The target was a GAF domain-containing protein from Opisthokonta. Its binding site was a largely helical surface, mixing acidic and nonpolar side chains, bordered by a loop near the N-terminus.

Target sequence: MKDIGTNTNPQLPKSEFYKDLAEQINAITEDQSYWVTNLSNASAVIFHELNSLAHFQEKPINWAGFYITDPTNDQRLILGPFQGKVACTEIPFGKGVCGAAASTMQTQLVRDVHEFPGHIACDSASNSEVVVPLVVNGKLVGVLDIDCQEKEGFDEDDQHGLEAVAKIIINNCVWTN

Starting minibinder, 64 residues: NREALASMATLTPEERRQVIKQVYADYAAGRVSEEARRKGMTMFLIVRVALVDLAEEKQREAQQ

Structure prediction before any mutation:
């Protein structure tokens, strides 16, 4: 099959794209349990595949990755594997979008980061953000964080799709914290 | 593309997983076709092509 356009992504509904993304993430993470490896691969796949969509060609993803609960301080996140520019190294629970996701254990879907109370500007190029908490047996082990350069980069379809992806990642990793 | 997508629907989840794993293993080993590299195909597209190829092969075998 050589006739598929190289720069044209499928015109699939978002739900179908996220189903395929989840399937790919599962396939590359299920035979590996080390979280550094799995989160590194997941961040790369998420970053590049989302940016291949027409929507994110218009509103680029500039960061995709993880923060993990600090094994030496369970009230803060520390930077884990990611794609993008250098980011904040530590984020206290309850602070910023990532900290809010950690403390509430609820996905934070933020249309405009500048209107988010207590926003921490780790990357000044980010204007919208979605953060999915990673919870194992009632314990917060980290967050999946994705930033967009434009406002209103993400909607509820992104939230639901990324929550499904996060569940797969959690299930395929051994967590030591 | 619609015929290709419909063809992929004949694959089981296990068949799809094994194809995906093989594509990623080939990619990591540098076994990506020169056409895919030259066209800048995403892993998403490379996987889709591989799935369609398997589905079409299965259809031909089932008709023998």
């Amino acid at each position: 099959m050589k006739d598929i356009g190289t720069n044209t992504n499928p015109q699939l509904p978002k739900s179908e794209f996220y189903k395929d993304l989840a399937e790919q993430i599962n396939a590359i993470t299920e035979d590996q349990s080390y979280w550094v490896t799995n989160l590194s691969n997941a961040s790369a796949v998420i970053f590049h595949e989302l940016n291949s969509l027409a929507h994110f060609q218009e509103k680029p993803i500039n960061w995709a990755g993880f923060y993990i609960t600090d094994p030496t301080n369970d009230q803060r996140l520390i930077l884990g594997p990611f794609q993008g520019k250098v980011a904040c190294t530590e984020i206290p629970f309850g602070k910023g979008v990532c900290g809010a996701a950690a403390s509430t254990m609820q996905t934070q879907l933020v249309r405009d980061v500048h209107e988010f109370p207590g926003h921490i500007a780790c990357d000044s190029a980010s204007n919208s953000e979605v953060v999915v908490p990673l919870v194992v047996n009632g314990k917060l082990v980290g967050v999946l964080d994705i930033d967009c350069q434009e406002k209103e980069g993400f909607d509820e379809d992104d939230q639901h799709g990324l929550e499904a992806v996060a569940k797969i990642i959690i299930n395929n990793c051994v967590w030591t914290n | 593309n619609r015929e290709a997508l419909a063809s992929m629907a004949t694959l089981t989840p296990e068949e799809r997983r094994q194809v995906i794993k093989q594509v990623y293993a080939d990619y990591a080993a540098g076994r990506v076709s020169e056409e895919a590299r030259r066209k800048g195909m995403t892993m998403f597209l490379i996987v889709r092509v591989a799935l369609v190829d398997l589905a079409e092969e299965k259809q031909r075998e089932a008709q023998q």

All structures and binding effects here were predicted rather than measured, and may be mistaken. Each mutant was built on and compared with the template, meaning the best design up to that point.

## Mutant 1: positions 21 and 56

The binder's lysine 21 was changed to histidine and its glutamate 56 to glutamine. Lys21, on helix 2, had rested against target Ala27 and formed salt bridges with target Glu30 and Asp31. Glu56, on helix 4, had no stable partner on the target.

The mutant badly underperformed in silico and could not be placed reliably on the target. Histidine, shorter and mostly neutral, probably could not sustain the salt bridges, although the two mutations were not separated.

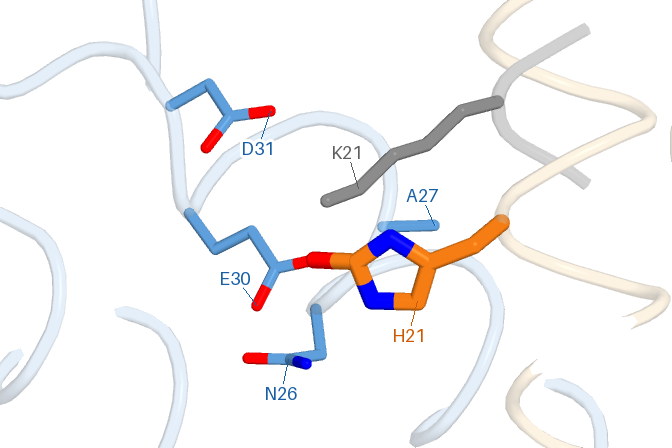
Lysine 21 to histidine, with the old side chain in gray, the new one in orange, and target Ala27, Glu30 and Asp31 in blue. In every panel, a dashed line is a polar contact in that particular model; some don't hold up in repeat predictions, and the text doesn't count them.

## Mutant 2: position 7

Serine 7 to leucine altered a helix 1 residue that had no lasting contact with the target.

This mutant outperformed the template in silico and replaced it. Leu7 did not engage the target either, so contacts did not explain the gain. Leucine favors helices more than serine does and may have steadied the binder's fold.

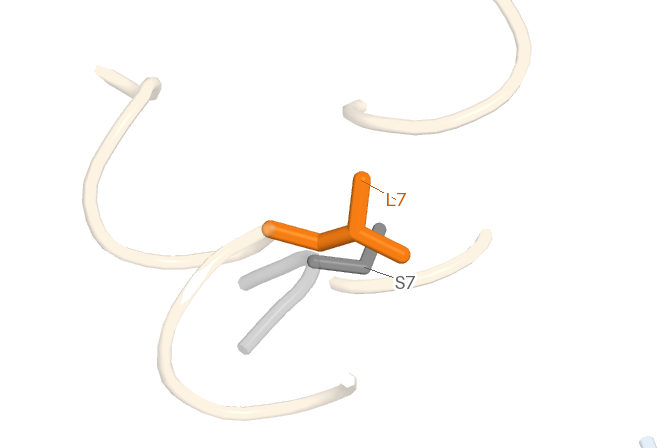
Serine 7 to leucine, with no target residue near enough to be drawn.

## Mutant 3: position 43

Methionine 43 to proline came at the start of helix 4, where the methionine's backbone had hydrogen-bonded to target Glu49.

In silico, the mutant outperformed the template, and Pro43 was kept. The proline only grazed target Gln24, but the binder shifted. Its Thr42 gained a hydrogen bond to target Glu49, its Phe44 backbone gained one to target Gln24, and its Leu5 met target Leu12. Proline is often comfortable in a helix's first turn, and the benefit probably came through these repositioned residues.

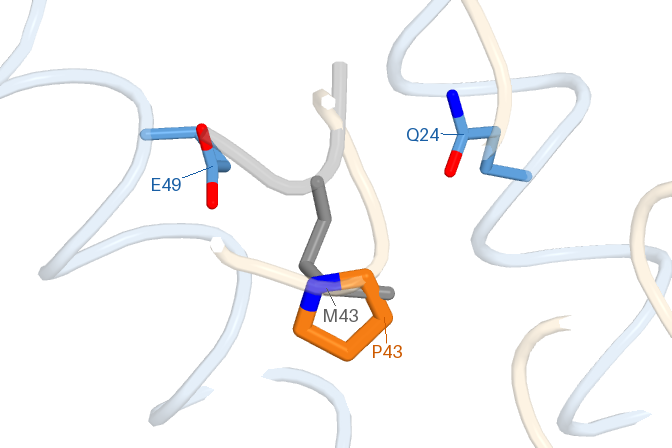
Methionine 43 to proline, beside target Gln24 and Glu49.

## Mutant 4: position 21

Lysine 21 to serine changed the residue that lay over target Ala27 and paired with target Glu30 and Asp31.

The result underperformed in silico by a wide margin, and no dependable binding arrangement emerged. This single mutation tied the loss to position 21. Small, uncharged serine presumably could neither reach the two carboxylates nor offset their charge.

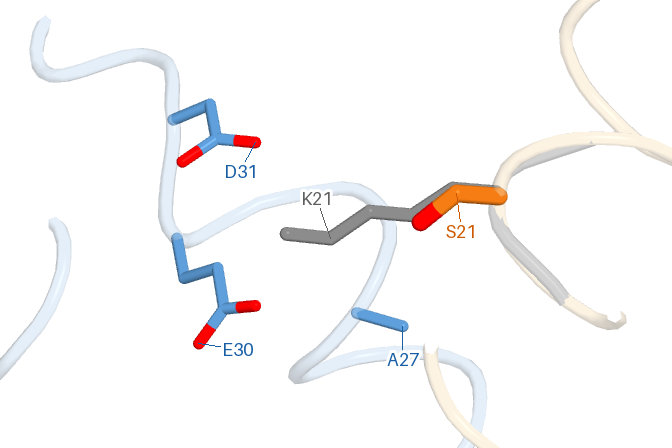
Lysine 21 to serine, overlaid on the template's pose, with target Ala27, Glu30 and Asp31.

## Mutant 5: positions 5 and 44

Leucine 5 to glutamate was paired with phenylalanine 44 to methionine. Leu5, on helix 1, had touched target Leu12 and Glu16. Phe44, on helix 4, had nestled among target Phe17, Asp20, Leu21, Gln24 and Glu49.

The pair outperformed the template in silico and was carried forward. Met44 kept those neighbors, while its backbone hydrogen bond moved from target Gln24 to Glu49. The binder shifted, bringing its Tyr24 against target Gln24. Glu5 sat near target Glu16 and Asp20, a normally unfavorable meeting of like charges. Flexible methionine and the altered packing may have outweighed that repulsion, but neither mutation was tested alone.

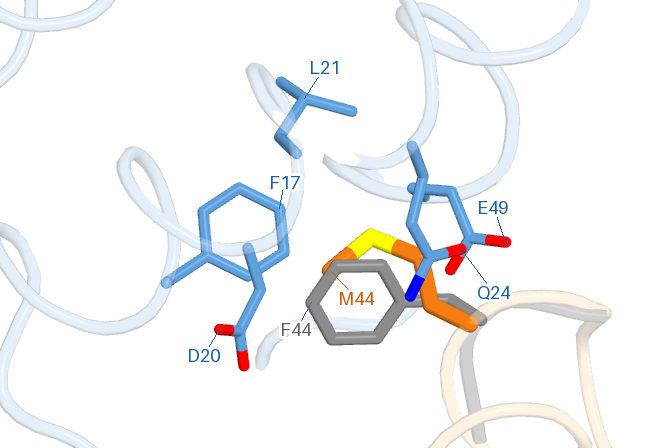
Phenylalanine 44 to methionine, with the old binder overlaid on the new pose, among target Phe17, Asp20, Leu21, Gln24 and Glu49.

## Mutant 6: position 17

Arginine 17 to leucine replaced a helix 2 residue that had formed a salt bridge with target Glu30.

The mutant underperformed in silico, so the arginine stayed. Leu17 lay against target Ala27 and Glu30, and binder Glu5 was no longer close to target Asp20. Nonpolar contact apparently did not compensate for a lost charge pair on this acidic patch.

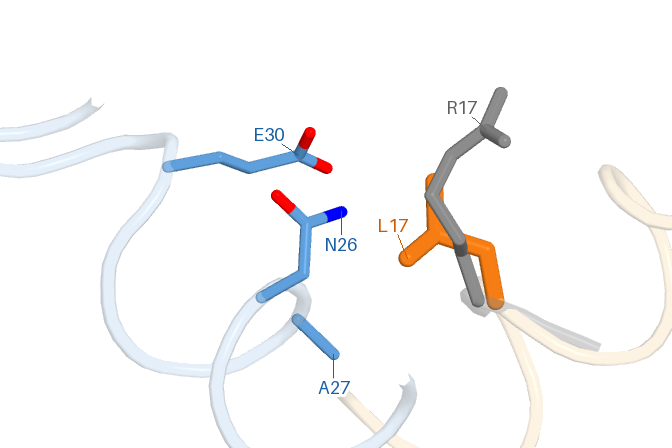
Arginine 17 to leucine, near target Asn26, Ala27 and Glu30.

## Mutant 7: positions 16, 21 and 43

Three mutations came together: arginine 16 to alanine, lysine 21 to arginine and proline 43 to valine. On helix 2, Arg16 had formed a salt bridge with target Glu23, as Lys21 had with target Glu30 and Asp31. Pro43 had only brushed target Gln24 and Glu49.

This combination underperformed severely in silico, leaving the binder's placement uncertain. Alanine could not form a salt bridge, arginine kept lysine's charge but changed its shape, and valine might have undone the shift seen with proline. Any of these could have contributed.

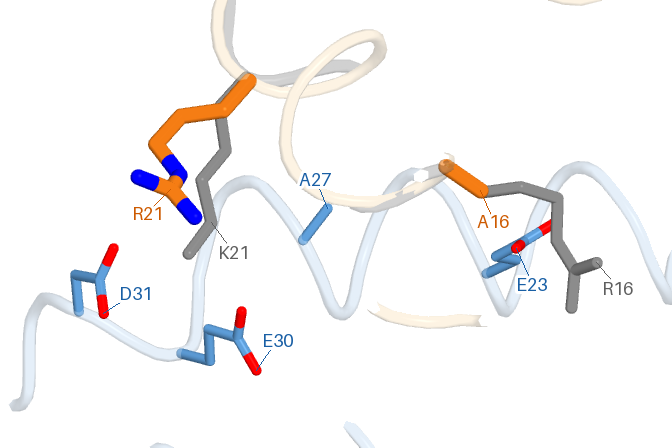
Lysine 21 to arginine and arginine 16 to alanine, overlaid on the template's pose, with target Glu23, Ala27, Glu30 and Asp31.

## Mutant 8: positions 17 and 20

Arginine 17 to tyrosine and isoleucine 20 to glutamine both fell on helix 2. Arg17 had paired with target Glu30, while Ile20 had pressed against target Glu23, Gln24 and Ala27.

In silico, the mutant greatly underperformed the template and gave no convincing complex. Removing a positive charge while making a packed side chain polar plausibly disrupted this helix's fit, though each mutation's share was unknown.

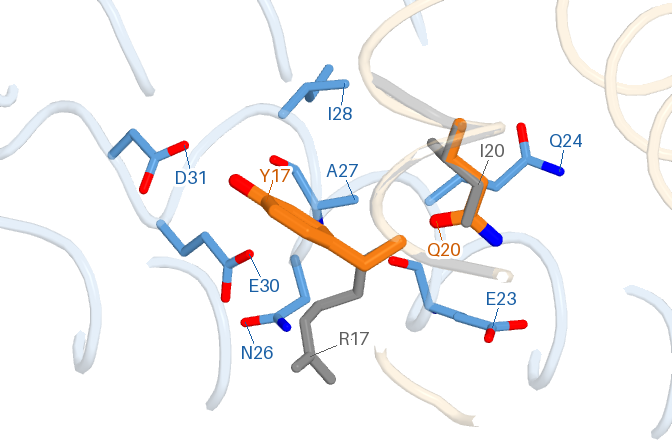
Isoleucine 20 to glutamine and arginine 17 to tyrosine, overlaid on the template's pose, with target Glu23, Gln24, Ala27 and Glu30.

## Mutant 9: positions 5, 44 and 45

This mutant combined glutamate 5 to threonine, methionine 44 to phenylalanine and leucine 45 to phenylalanine. Glu5 had faced target Glu16 and Asp20, and Met44 had occupied the patch around target Phe17 and Leu21. Leu45, on helix 4, had scarcely reached target Thr6 and Asn9.

It outperformed the template in silico, and all three mutations were retained. Thr5 hydrogen-bonded to target Glu16. Phe44 kept methionine's neighbors, added target Leu12 and made backbone hydrogen bonds to both target Gln24 and Glu49. Phe45 lay along the target loop at Gly5, Thr6 and Asn7. Relief of charge repulsion and broader aromatic packing were both plausible causes, so the credit belonged to the combination.

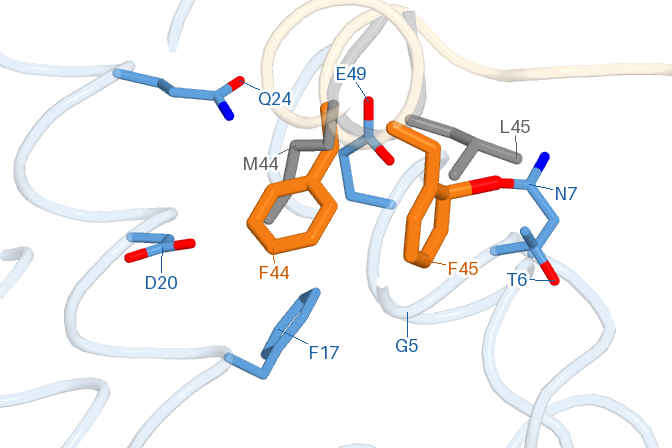
Methionine 44 to phenylalanine and leucine 45 to phenylalanine, with target Gly5, Thr6, Asn7, Phe17, Asp20, Gln24 and Glu49.

## Mutant 10: positions 20 and 42

Isoleucine 20 to leucine accompanied threonine 42 to asparagine. Ile20 had contacted target Glu23, Gln24 and Ala27. Thr42, in the loop before helix 4, had touched target Asn7 and hydrogen-bonded to target Glu49.

The mutant underperformed heavily in silico, with no trustworthy position on the target. Both swaps preserved general polarity but removed a branch at the beta carbon, suggesting that shape mattered at one or both sites.

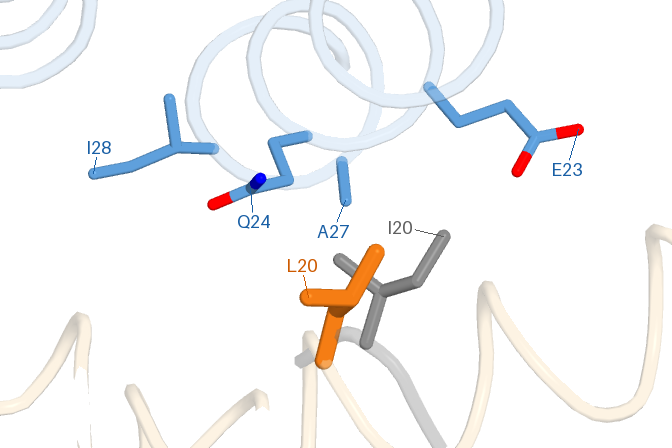
Isoleucine 20 to leucine, beside target Glu23, Gln24, Ala27 and Ile28.

## Mutant 11: position 48

Arginine 48 to serine was made on helix 4. The arginine had formed a salt bridge with target Asp20, hydrogen-bonded to the backbone of target Ile4 and leaned on target Leu12.

This one mutation made the design underperform sharply in silico. Ser48 retained only a glancing contact with target Ile4. Arginine's length and charged tip had probably let it engage the target's helix and loop at once.

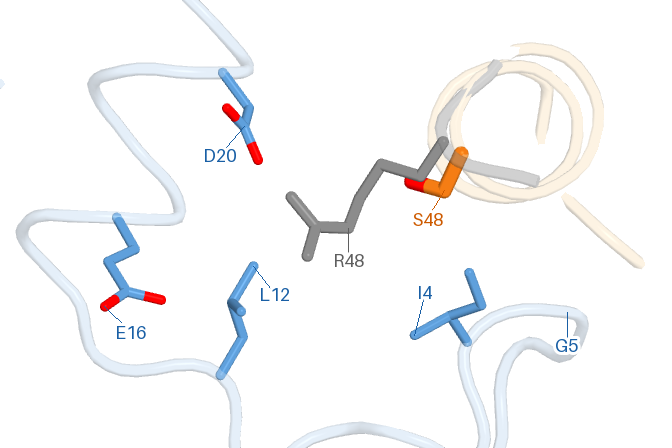
Arginine 48 to serine, with target Ile4, Leu12 and Asp20.

## Mutant 12: positions 20, 21 and 45

The mutations were isoleucine 20 to serine, lysine 21 to arginine and phenylalanine 45 to threonine. Ile20 and Lys21 had met the target helix around Ala27, with the lysine reaching target Glu30 and Asp31. Phe45 had covered target Gly5 through Asn7.

Compared with the template, the trio greatly underperformed in silico, and its contacts could not be assigned reliably. Small polar residues at 20 and 45 likely gave up packing in two regions, while the effect of Arg21 remained unresolved.

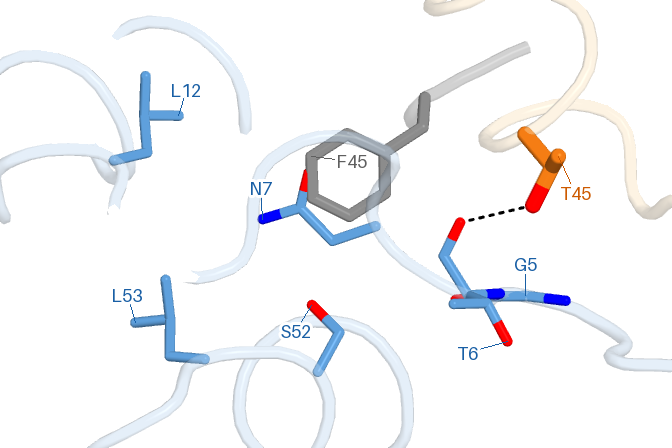
Phenylalanine 45 to threonine, near target Gly5, Thr6 and Asn7.

## Mutant 13: positions 1 and 42

Asparagine 1 to lysine and threonine 42 to tyrosine changed two loop residues. Asn1 had made backbone hydrogen bonds with target Asp3. Thr42 had sat against target Asn7 and Glu49, hydrogen-bonding to the latter.

The mutant underperformed in silico by a large margin. Lys1 made no persistent contact, and Tyr42 rested on target Val45, His48 and Glu49 without threonine's hydrogen bond. The ring's packing apparently could not repay the polar contacts lost at the two sites.

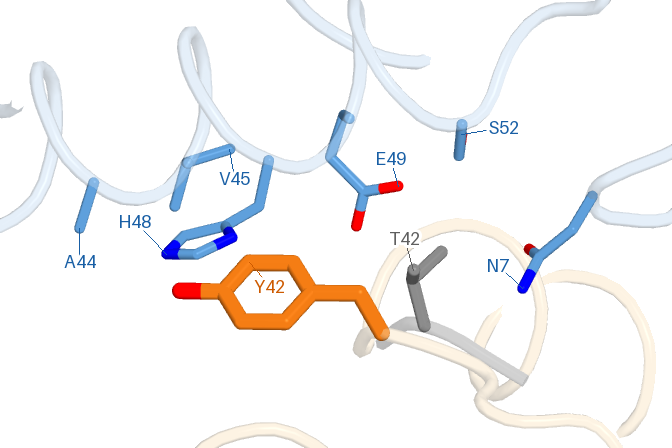
Threonine 42 to tyrosine, with target Asn7, Val45, His48 and Glu49.

## Mutant 14: positions 45 and 47

On helix 4, phenylalanine 45 to tyrosine was joined by valine 47 to leucine. Phe45 had lain along target Gly5 through Asn7, and Val47 against target Gln24.

In silico, this pair badly underperformed the template. Tyr45 now covered target Ile4 through Thr6, and Leu47 still met target Gln24. Binder Tyr24 reached target Val45, and binder Asp53 gained a salt bridge with target Lys2. However, binder Thr42 lost its hold on target Glu49, and binder Phe44 its packing against target Asp20. One or both larger side chains may have displaced these neighbors.

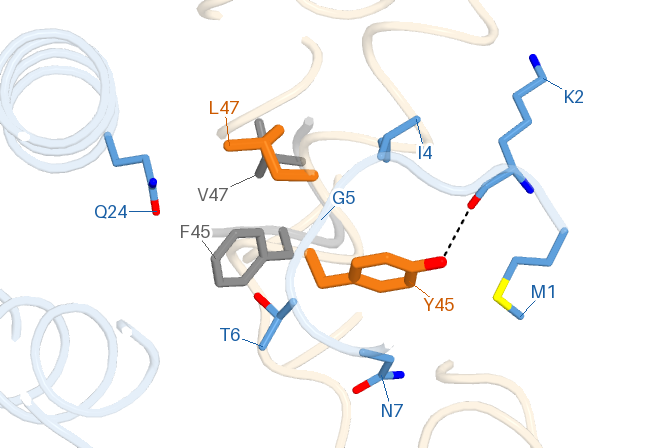
Phenylalanine 45 to tyrosine and valine 47 to leucine, with target Ile4, Gly5, Thr6, Asn7 and Gln24.

## Mutant 15: positions 45, 48 and 49

Helix 4 received phenylalanine 45 to histidine, arginine 48 to lysine and valine 49 to tryptophan. Phe45 had covered the target loop, Arg48 had linked target Ile4, Leu12 and Asp20, and Val49 had skimmed target Ile4.

The mutant underperformed in silico and was set aside. His45 hydrogen-bonded to the backbone of target Asn7, Lys48 kept only the salt bridge to target Asp20, and Trp49 found no stable partner. Binder Phe44 also lost its backbone hydrogen bond to target Glu49. Keeping the charge at 48 may explain why the drop was milder than with serine, though the other mutations clouded that comparison.

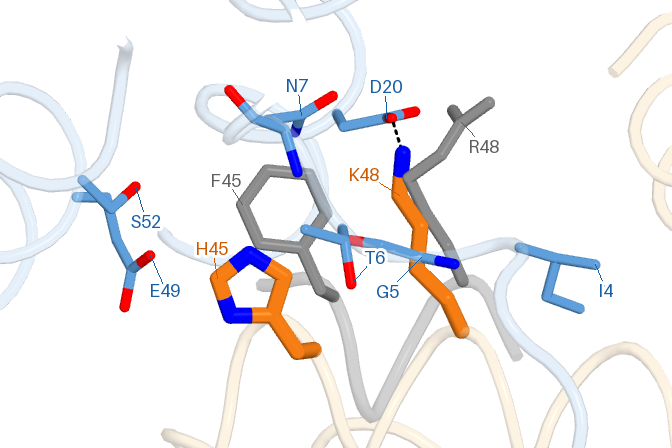
Phenylalanine 45 to histidine and arginine 48 to lysine, with target Ile4, Asn7, Asp20 and Glu49.

## The best design and what the target favored

Mutant 9 was the best overall and far outperformed the starting design in silico. Its net mutations were leucine 5 to threonine, serine 7 to leucine, methionine 43 to proline and leucine 45 to phenylalanine, and its interface was predicted with confidence.

Final sequence: NREATALMATLTPEERRQVIKQVYADYAAGRVSEEARRKGMTPFFIVRVALVDLAEEKQREAQQ

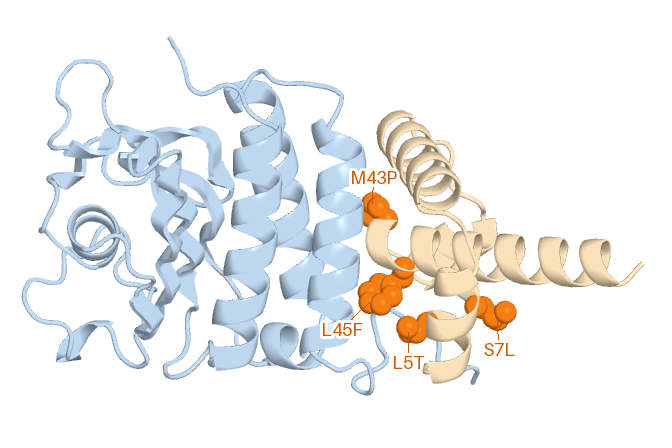
The final complex, with the target in pale blue, the binder in pale orange and the side chains that differ from the start as orange spheres.

The predictions favored an interface carried by binder helices 2 and 4. On helix 2, long positive side chains at 16, 17 and 21 matched target Glu23, Glu30 and Asp31, with single mutations supporting Arg17 and especially Lys21. Beside them, nonpolar Ile20 and aromatic Tyr24 fitted against the target helix. Every mutant that replaced Ile20 fared far worse, although each also carried other mutations.

Around helix 4, the predictions favored Thr42 bonded to target Glu49, proline at 43, and a large hydrophobic residue at 44 against target Phe17 and Leu21. They also favored designs with phenylalanine at 45 along the target loop, compact valine at 47, and arginine at 48 reaching both that loop and target Asp20. Of these, only Pro43 and Arg48 were tested individually. On helix 1, Leu7 helped without a steady target contact, and the best design placed a neutral hydrogen-bonding residue at 5.

The predictions argued against removing positive charges that faced this acidic surface, replacing well-packed hydrophobic residues with polar ones, and gaining new contacts at the expense of the hydrogen bonds to target Glu49.